# Substitutions in a minibinder against a Leuconostoc transcriptional regulator

The target was a helix-turn-helix transcriptional regulator from Leuconostoc.

Target sequence: MSVTAERIQTLRQQKKLTQSELADLVGTTRVTIGRIERDINKPSIGMLSLIADALDTTMDYLQGKTNDSRPYKSMNDIVHSSFRPLYEQQSKIKRISNLFSTKSNNSVIDLDIKDIFDDENFNLLYNGNELTTDDVKKLNAFLHAYF

Starting binder sequence: SYEERFEKILQRKVKKALKFIAKYAKQIIKADVPERIIKLKDLVQGLEFIFILNPTEKFKKLISLAKKALKNAKDDKKAKKLLKELIKIAKS

Predicted starting complex, target first:
Amino acid sequence: MSVTAERIQTLRQQKKLTQSELADLVGTTRVTIGRIERDINKPSIGMLSLIADALDTTMDYLQGKTNDSRPYKSMNDIVHSSFRPLYEQQSKIKRISNLFSTKSNNSVIDLDIKDIFDDENFNLLYNGNELTTDDVKKLNAFLHAYF
Amino acid sequence: SYEERFEKILQRKVKKALKFIAKYAKQIIKADVPERIIKLKDLVQGLEFIFILNPTEKFKKLISLAKKALKNAKDDKKAKKLLKELIKIAKS
Repeated sequence: MSVTAERIQTLRQQKKLTQSELADLVGTTRVTIGRIERDINKPSIGMLSLIADALDTTMDYLQGKTNDSRPYKSMNDIVHSSFRPLYEQQSKIKRISNLFSTKSNNSVIDLDIKDIFDDENFNLLYNGNELTTDDVKKLNAFLHAYF
Repeated sequence: SYEERFEKILQRKVKKALKFIAKYAKQIIKADVPERIIKLKDLVQGLEFIFILNPTEKFKKLISLAKKALKNAKDDKKAKKLLKELIKIAKS
């Protein structure tokens, strides 16, 4: 059992919350919490952040990066644990979106992401590997949800 | 959509941060001058980072008040007045 799964379960029990009650606080299902606590599923960064909030602790504690479960003592703690991950996620998505942007001058080609995903003549590769039709569909849906 | 979900998560984090900011400002009021300066620098830096993601008039005002309090950290009455106003804005 991972440190993350163990610490989530321990803190939930210490706060006398059922799995259903924790799920409600996080905005997910009891089954999802149960699978996370049994180390069947690894929570996403967003999910882990919401769990940390609900359990009045930090992502660092849940991830085993510290043994101190107490809430934040400084603004730097909040920024590092809660806001920097969101910033890095947004920045990564913006870089991906900008990579697909087209531009008529000589340094960057501006590509409308919709034109690429709607055009059957494009083969999309990641790290040299061709994406399947299902991969492209999932990626397109993700980008539309972002924007 | 992803944008709506991201915004919902962001606003939950902002609400929790505002609660901490109010508590933290009360600690700064009680601190001696060396500690007050350290915590005010931390507060300003943290507010500015959150502002990148949440550029609202509320955070603009919080940053302004925190910077003024830092400039006047050695003046106990003035720093305290500015921090009390900051607490009011954080709770509003």

All structures and effects on binding were predicted by computer, not measured.

## The interface edges and the target's M75–Y87 surface

The first design combined Y2I and D42M, and it ranked far worse than its parent, the starting binder. Binder Y2 had rested against target I93, while D42, on the binder's second helix, had hydrogen-bonded to the target backbone at M75 and N76. Methionine is a poor hydrogen-bond acceptor, which may have mattered, but the variant could not be placed reliably.

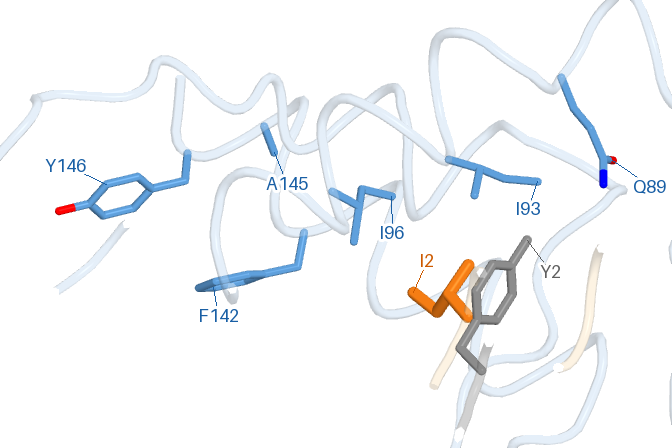
Y2I near target Q89, I93 and I96, with the old side chain in gray, the new one in orange and target residues in blue. These views use one predicted model apiece and draw its polar contacts as dashes; the text counts only contacts that most of the models share.

With D32N and I52K, the ranking stayed about the same. Binder position 32, in a loop, made no lasting target contact as either residue. Binder K52 leaned on target Y87 as isoleucine had, presumably using the hydrocarbon part of its side chain. Neither substitution was kept.

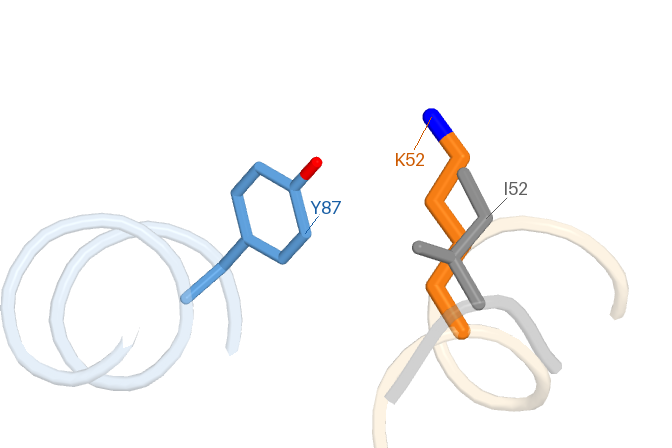
I52K beside target Y87.

A17L with F49L ranked far better and became the parent. On the binder's first helix, A17 had reached only target F83, whereas leucine also reached M75, plausibly filling space between these hydrophobic side chains. On the second helix, F49 had contacted target V79, F83, R84 and Y87, and L49 met H80 instead. Binder F6 also gained target Y87. The pair improved the prediction even though position 49 touched less of the target, but neither substitution could be credited alone.

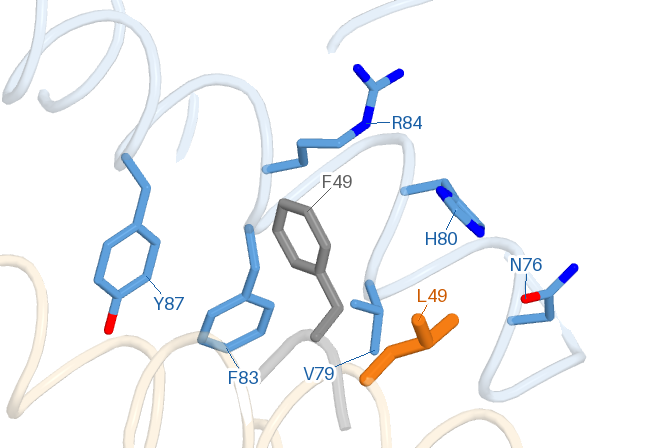
F49L among target V79, H80, F83, R84 and Y87.

## The first helix and target S49, L50 and D53

F6Q and K13E together ranked far worse. Binder F6 had lain against target L86, Y87 and Q90, while glutamine only grazed Q89. Binder K13 had formed a salt bridge with target D53 and a hydrogen bond with S49. Glutamate bonded to target S82 instead, and the binder shifted. Repulsion from D53 and the loss of an aromatic ring were both plausible causes.

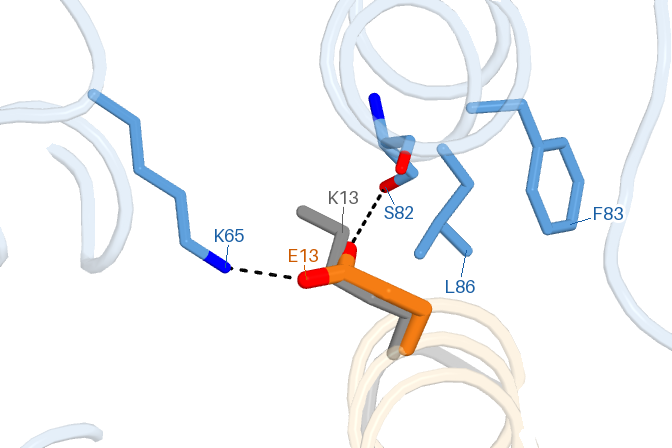
K13E near target S82, F83 and L86, with the old binder overlaid on the new pose.

A design carrying Y2S and I9T ranked level with the parent and was not carried forward. Binder S2 only brushed target Q90 and I93, where tyrosine had made fuller contact. Binder T9, branched like isoleucine, kept target G46 and L50 and added L86. This suggested that the ring at binder position 2 was dispensable.

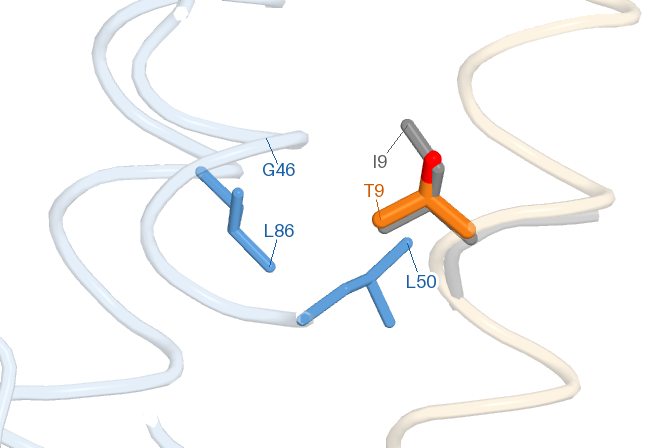
I9T with target G46, L50 and L86.

## Around target M75 and N76

Pairing L17A with N54S gave a design that ranked far worse. Back as alanine, binder position 17 kept target F83 but lost M75. In a binder loop, N54 had only skimmed target Y87, and serine made no consistent contact. Since that loop contributed so little contact, the missing leucine seemed the likelier cause, although it was not tested alone.

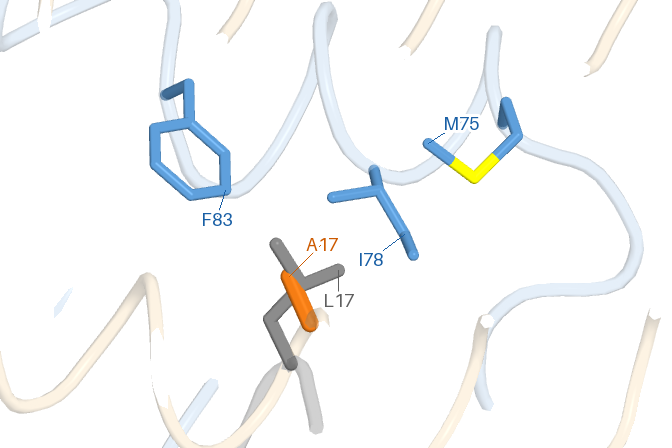
L17A with target M75, I78 and F83.

The I9S and D42T design ranked far worse, with no dependable placement on the target. Binder I9 had covered target G46 and L50, and binder D42 had bonded to the backbone of target M75 and N76. Serine offers little nonpolar surface, and threonine lacks aspartate's charge and reach, so either could have undermined the interface.

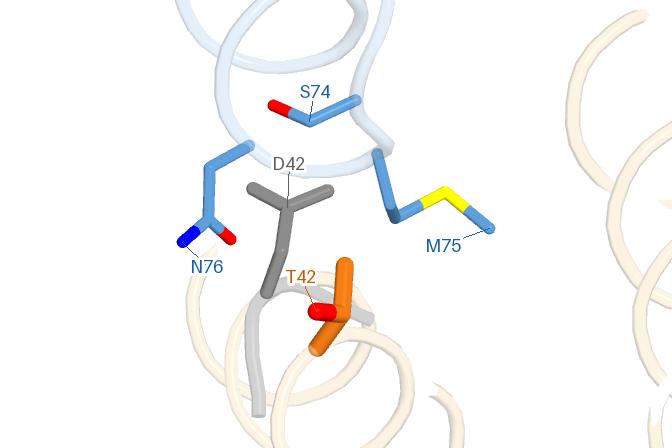
D42T beside target S74, M75 and N76.

## Target F83, Y87 and the neighbouring D53 patch

L10I with K16H ranked better, and both substitutions passed into the new parent. Binder L10 had touched target F83 and Y87, while isoleucine touched only Y87. Binder H16 stayed against target D53 but lacked lysine's salt bridge to D56. Those local losses did not explain the gain. A subtle resettling might have, since binder R12, K13 and L17 picked up target V26, S82 and I78, respectively.

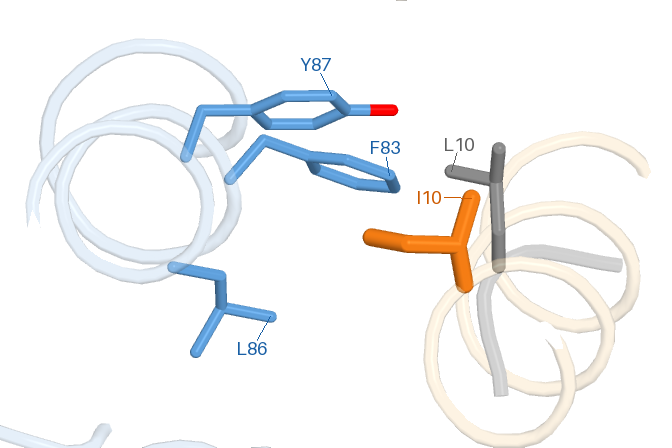
L10I with target F83, L86 and Y87.

I10L and L49F restored two starting residues, and the result ranked worse. Binder position 10 moved from target Y87 to F83, and position 49 traded target H80 for V79, F83, R84 and Y87. Meanwhile, binder F6 lost target Y87 and binder K13 lost its packing against target D53. The broader contact made by phenylalanine may have come at the expense of fit elsewhere.

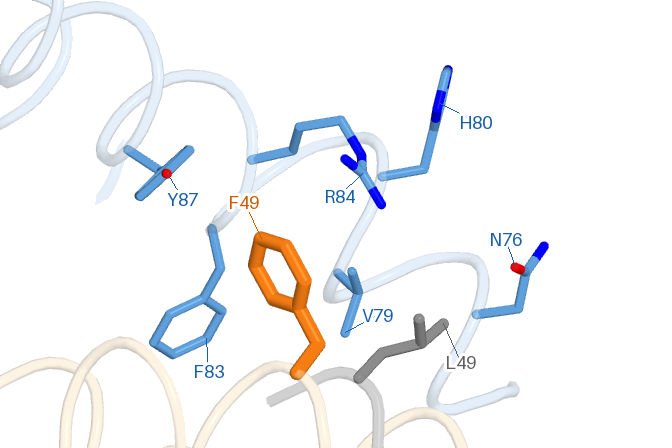
L49F among target V79, H80, F83, R84 and Y87.

Combining Y2F and K13E produced a design that ranked far worse and had no reliable binding geometry. Y2F removed only a hydroxyl near target Q90 and I93. K13E reversed the charge of a residue that had paired with target D53, hydrogen-bonded to S49 and S82, and lain along L50, F83 and L86. Given the earlier tolerance of serine at binder position 2, the charge reversal was the stronger suspect.

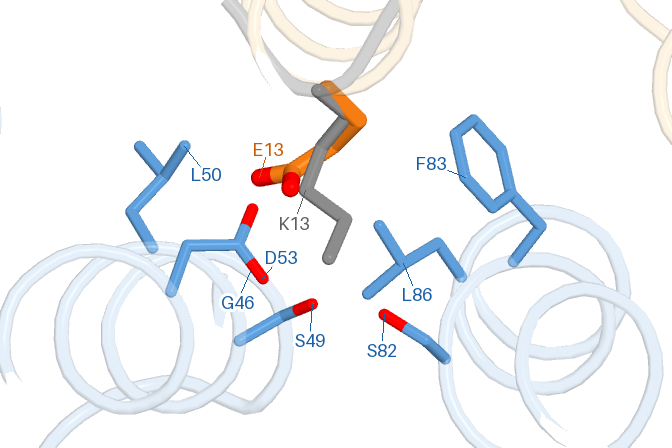
K13E overlaid on the parent's pose, near target S49, D53 and S82.

I10Y plus N54M ranked worse. Binder Y10 reached target L86 and hydrogen-bonded to Q90 and the backbone of Y87, while binder M54 found target F83. However, binder F6 lost target Y87, and binder K13 no longer nestled against target S82. The larger side chains may have disturbed their neighbours by more than the new bonds could repay.

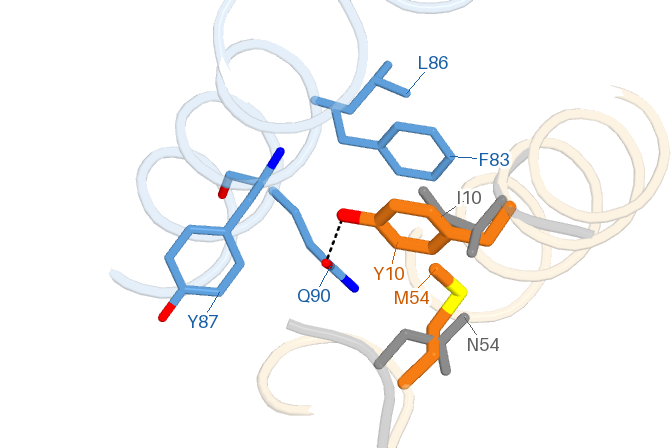
I10Y and N54M with target F83, L86, Y87 and Q90.

For I9V with R12Q, the ranking was essentially unchanged, and the parent was retained. Binder V9 still covered target G46 and L50. Binder Q12 preserved arginine's hydrogen bond to the backbone of target L25 and its contact with L50, though not with V26. A positive charge therefore appeared unnecessary at binder position 12.

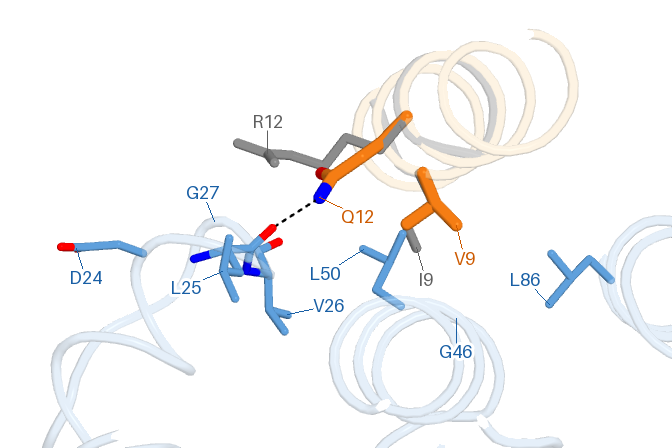
R12Q and I9V with target L25, V26, G46 and L50.

When Y2F was paired with K13R, the design ranked far worse. Its placement was too uncertain to show new contacts. Arginine kept the positive charge, but its broad guanidinium group may not have fitted where lysine met target S49, D53 and S82. Charge alone seemed insufficient, with the caveat that Y2F was never tested separately.

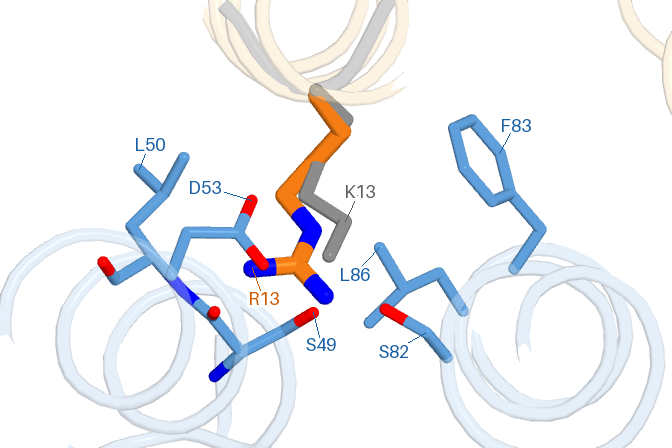
K13R overlaid on the parent's pose, among target S49, D53, S82 and F83.

I10E and L53M ranked far worse as a pair, leaving no trustworthy model of the complex. Binder I10 and L53 had both rested on target Y87. Methionine preserved hydrophobic character, whereas glutamate would have brought a charge to a largely nonpolar surface. The cost of stripping water from that charge was a reasonable explanation.

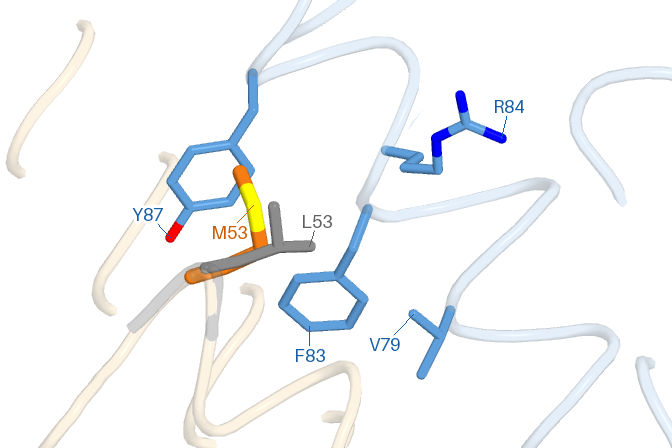
L53M overlaid on the parent's pose, near target F83, R84 and Y87.

## Both helices and the target's K73–I93 stretch

A design with I9N and F20D ranked far worse and could not be positioned with confidence. Binder I9 had contacted target G46 and L50, and binder F20 had spread across target K73, S74, M75 and I78. Both substitutions swapped hydrophobic surface for short polar groups, probably weakening separate patches at once.

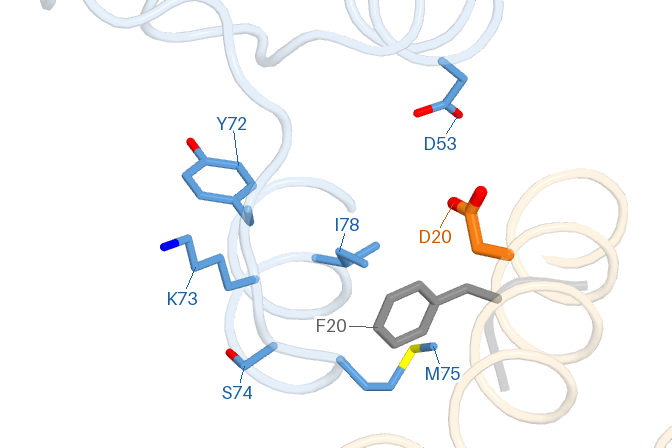
F20D with target K73, S74, M75 and I78.

K13E, this time with L47F, ranked far worse, and no convincing arrangement emerged. Binder L47 had touched target M75, where a ring might have caused crowding. Still, K13E had now fared badly with three different partners, which strengthened the inference that an acid did not suit the site beside target D53.

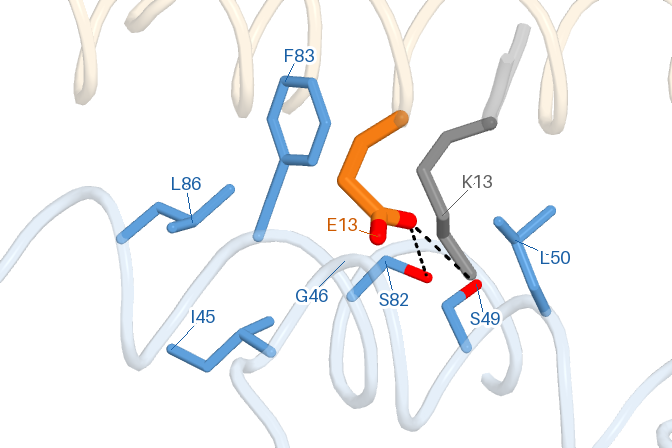
K13E near target S49, L50, S82 and F83.

F20Y together with L43F ranked worse. Binder Y20 gained a hydrogen bond to the backbone of target K73 and kept M75 and I78, but lost the packing against K73 and S74. Binder F43 touched target M75 just as leucine had. The contacts did not reveal whether the hydroxyl or the added bulk was responsible.

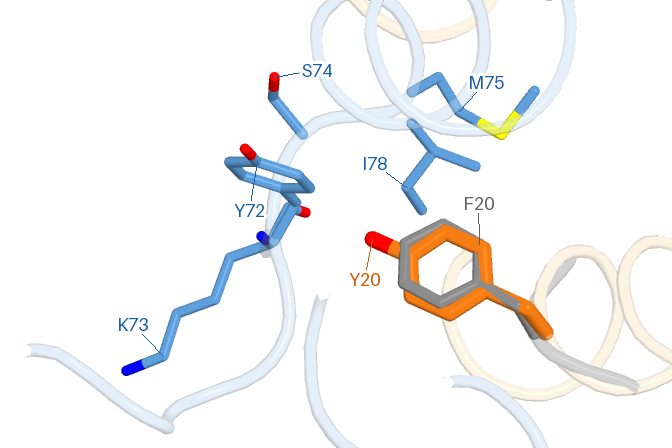
F20Y beside target K73, S74, M75 and I78.

With D42V and I50T, the design ranked far worse. Binder V42 could not reproduce aspartate's hydrogen bonds to the target backbone and made only glancing contact with N76. Binder T50 lost isoleucine's contact with target F83 and scarcely reached M75 and V79. A polar anchor and a hydrophobic contact disappeared together, so both may have contributed.

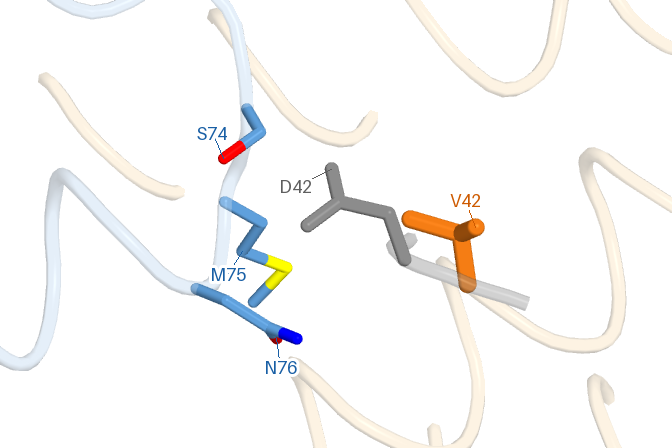
D42V with target S74, M75 and N76.

The combination of F6Y and F20M ranked far worse. Binder Y6 lost target Y87 but added G46, Q89, I93 and a hydrogen bond to the backbone of L86. Binder M20 retained only target I78, giving up K73, S74 and M75. The flexible methionine apparently could not replace a flat ring, and the tyrosine may have changed how the helix sat.

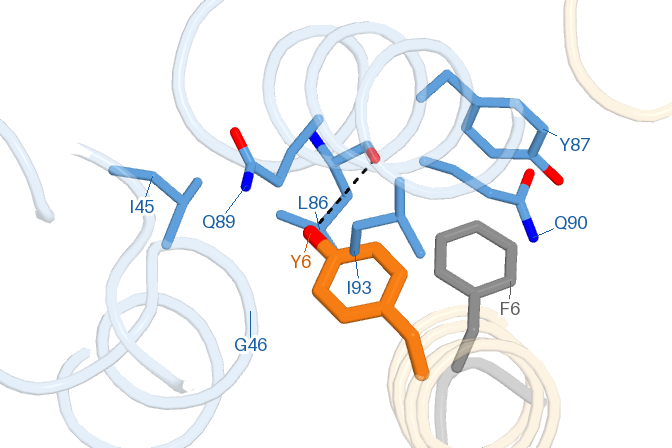
F6Y among target G46, L86, Y87, Q89, Q90 and I93.

## The whole interface

The best design overall carried L10I, K16H, A17L and F49L, and it ranked far better than the starting binder, with a confidently predicted interface.

Final sequence: SYEERFEKIIQRKVKHLLKFIAKYAKQIIKADVPERIIKLKDLVQGLELIFILNPTEKFKKLISLAKKALKNAKDDKKAKKLLKELIKIAKS

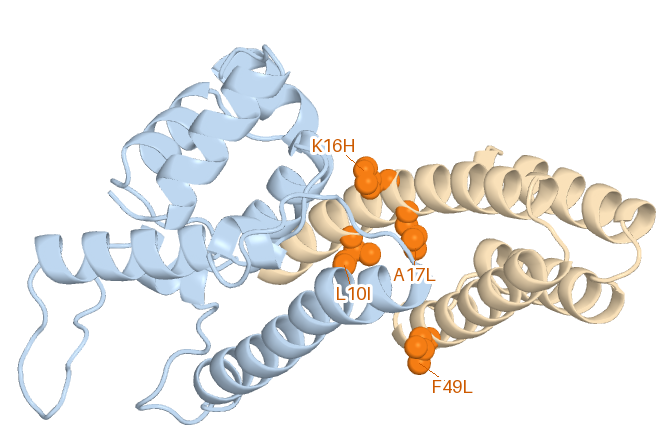
The final complex, with the target in pale blue, the binder in pale orange and side chains that differ from the start as orange spheres.

The predictions favored a hydrophobic face over target M75, I78, F83, L86 and Y87, supported by polar anchors. These were binder K13, meeting target S49, D53 and S82, and binder D42, bonding to the backbone of target M75 and N76. Every design that replaced either ranked far worse. On the binder's hydrophobic face, the preferred set was phenylalanine at 6 and 20, leucine at 17 and 49, and isoleucine at 10 and 50, with histidine alongside at 16. Because substitutions came in pairs, these individual preferences remained inferences.

There was more freedom at binder positions 2, 12, 32 and 52, and position 9 tolerated the branched residues valine and threonine. The predictions argued against glutamate or arginine at 13, serine or asparagine at 9, a charge or a large ring at 10, and alanine at 17. They also favored preserving the existing hydrophobic fit over adding hydrogen bonds: tyrosine at binder position 6, 10 or 20 made new bonds, yet each of those designs ranked below its parent.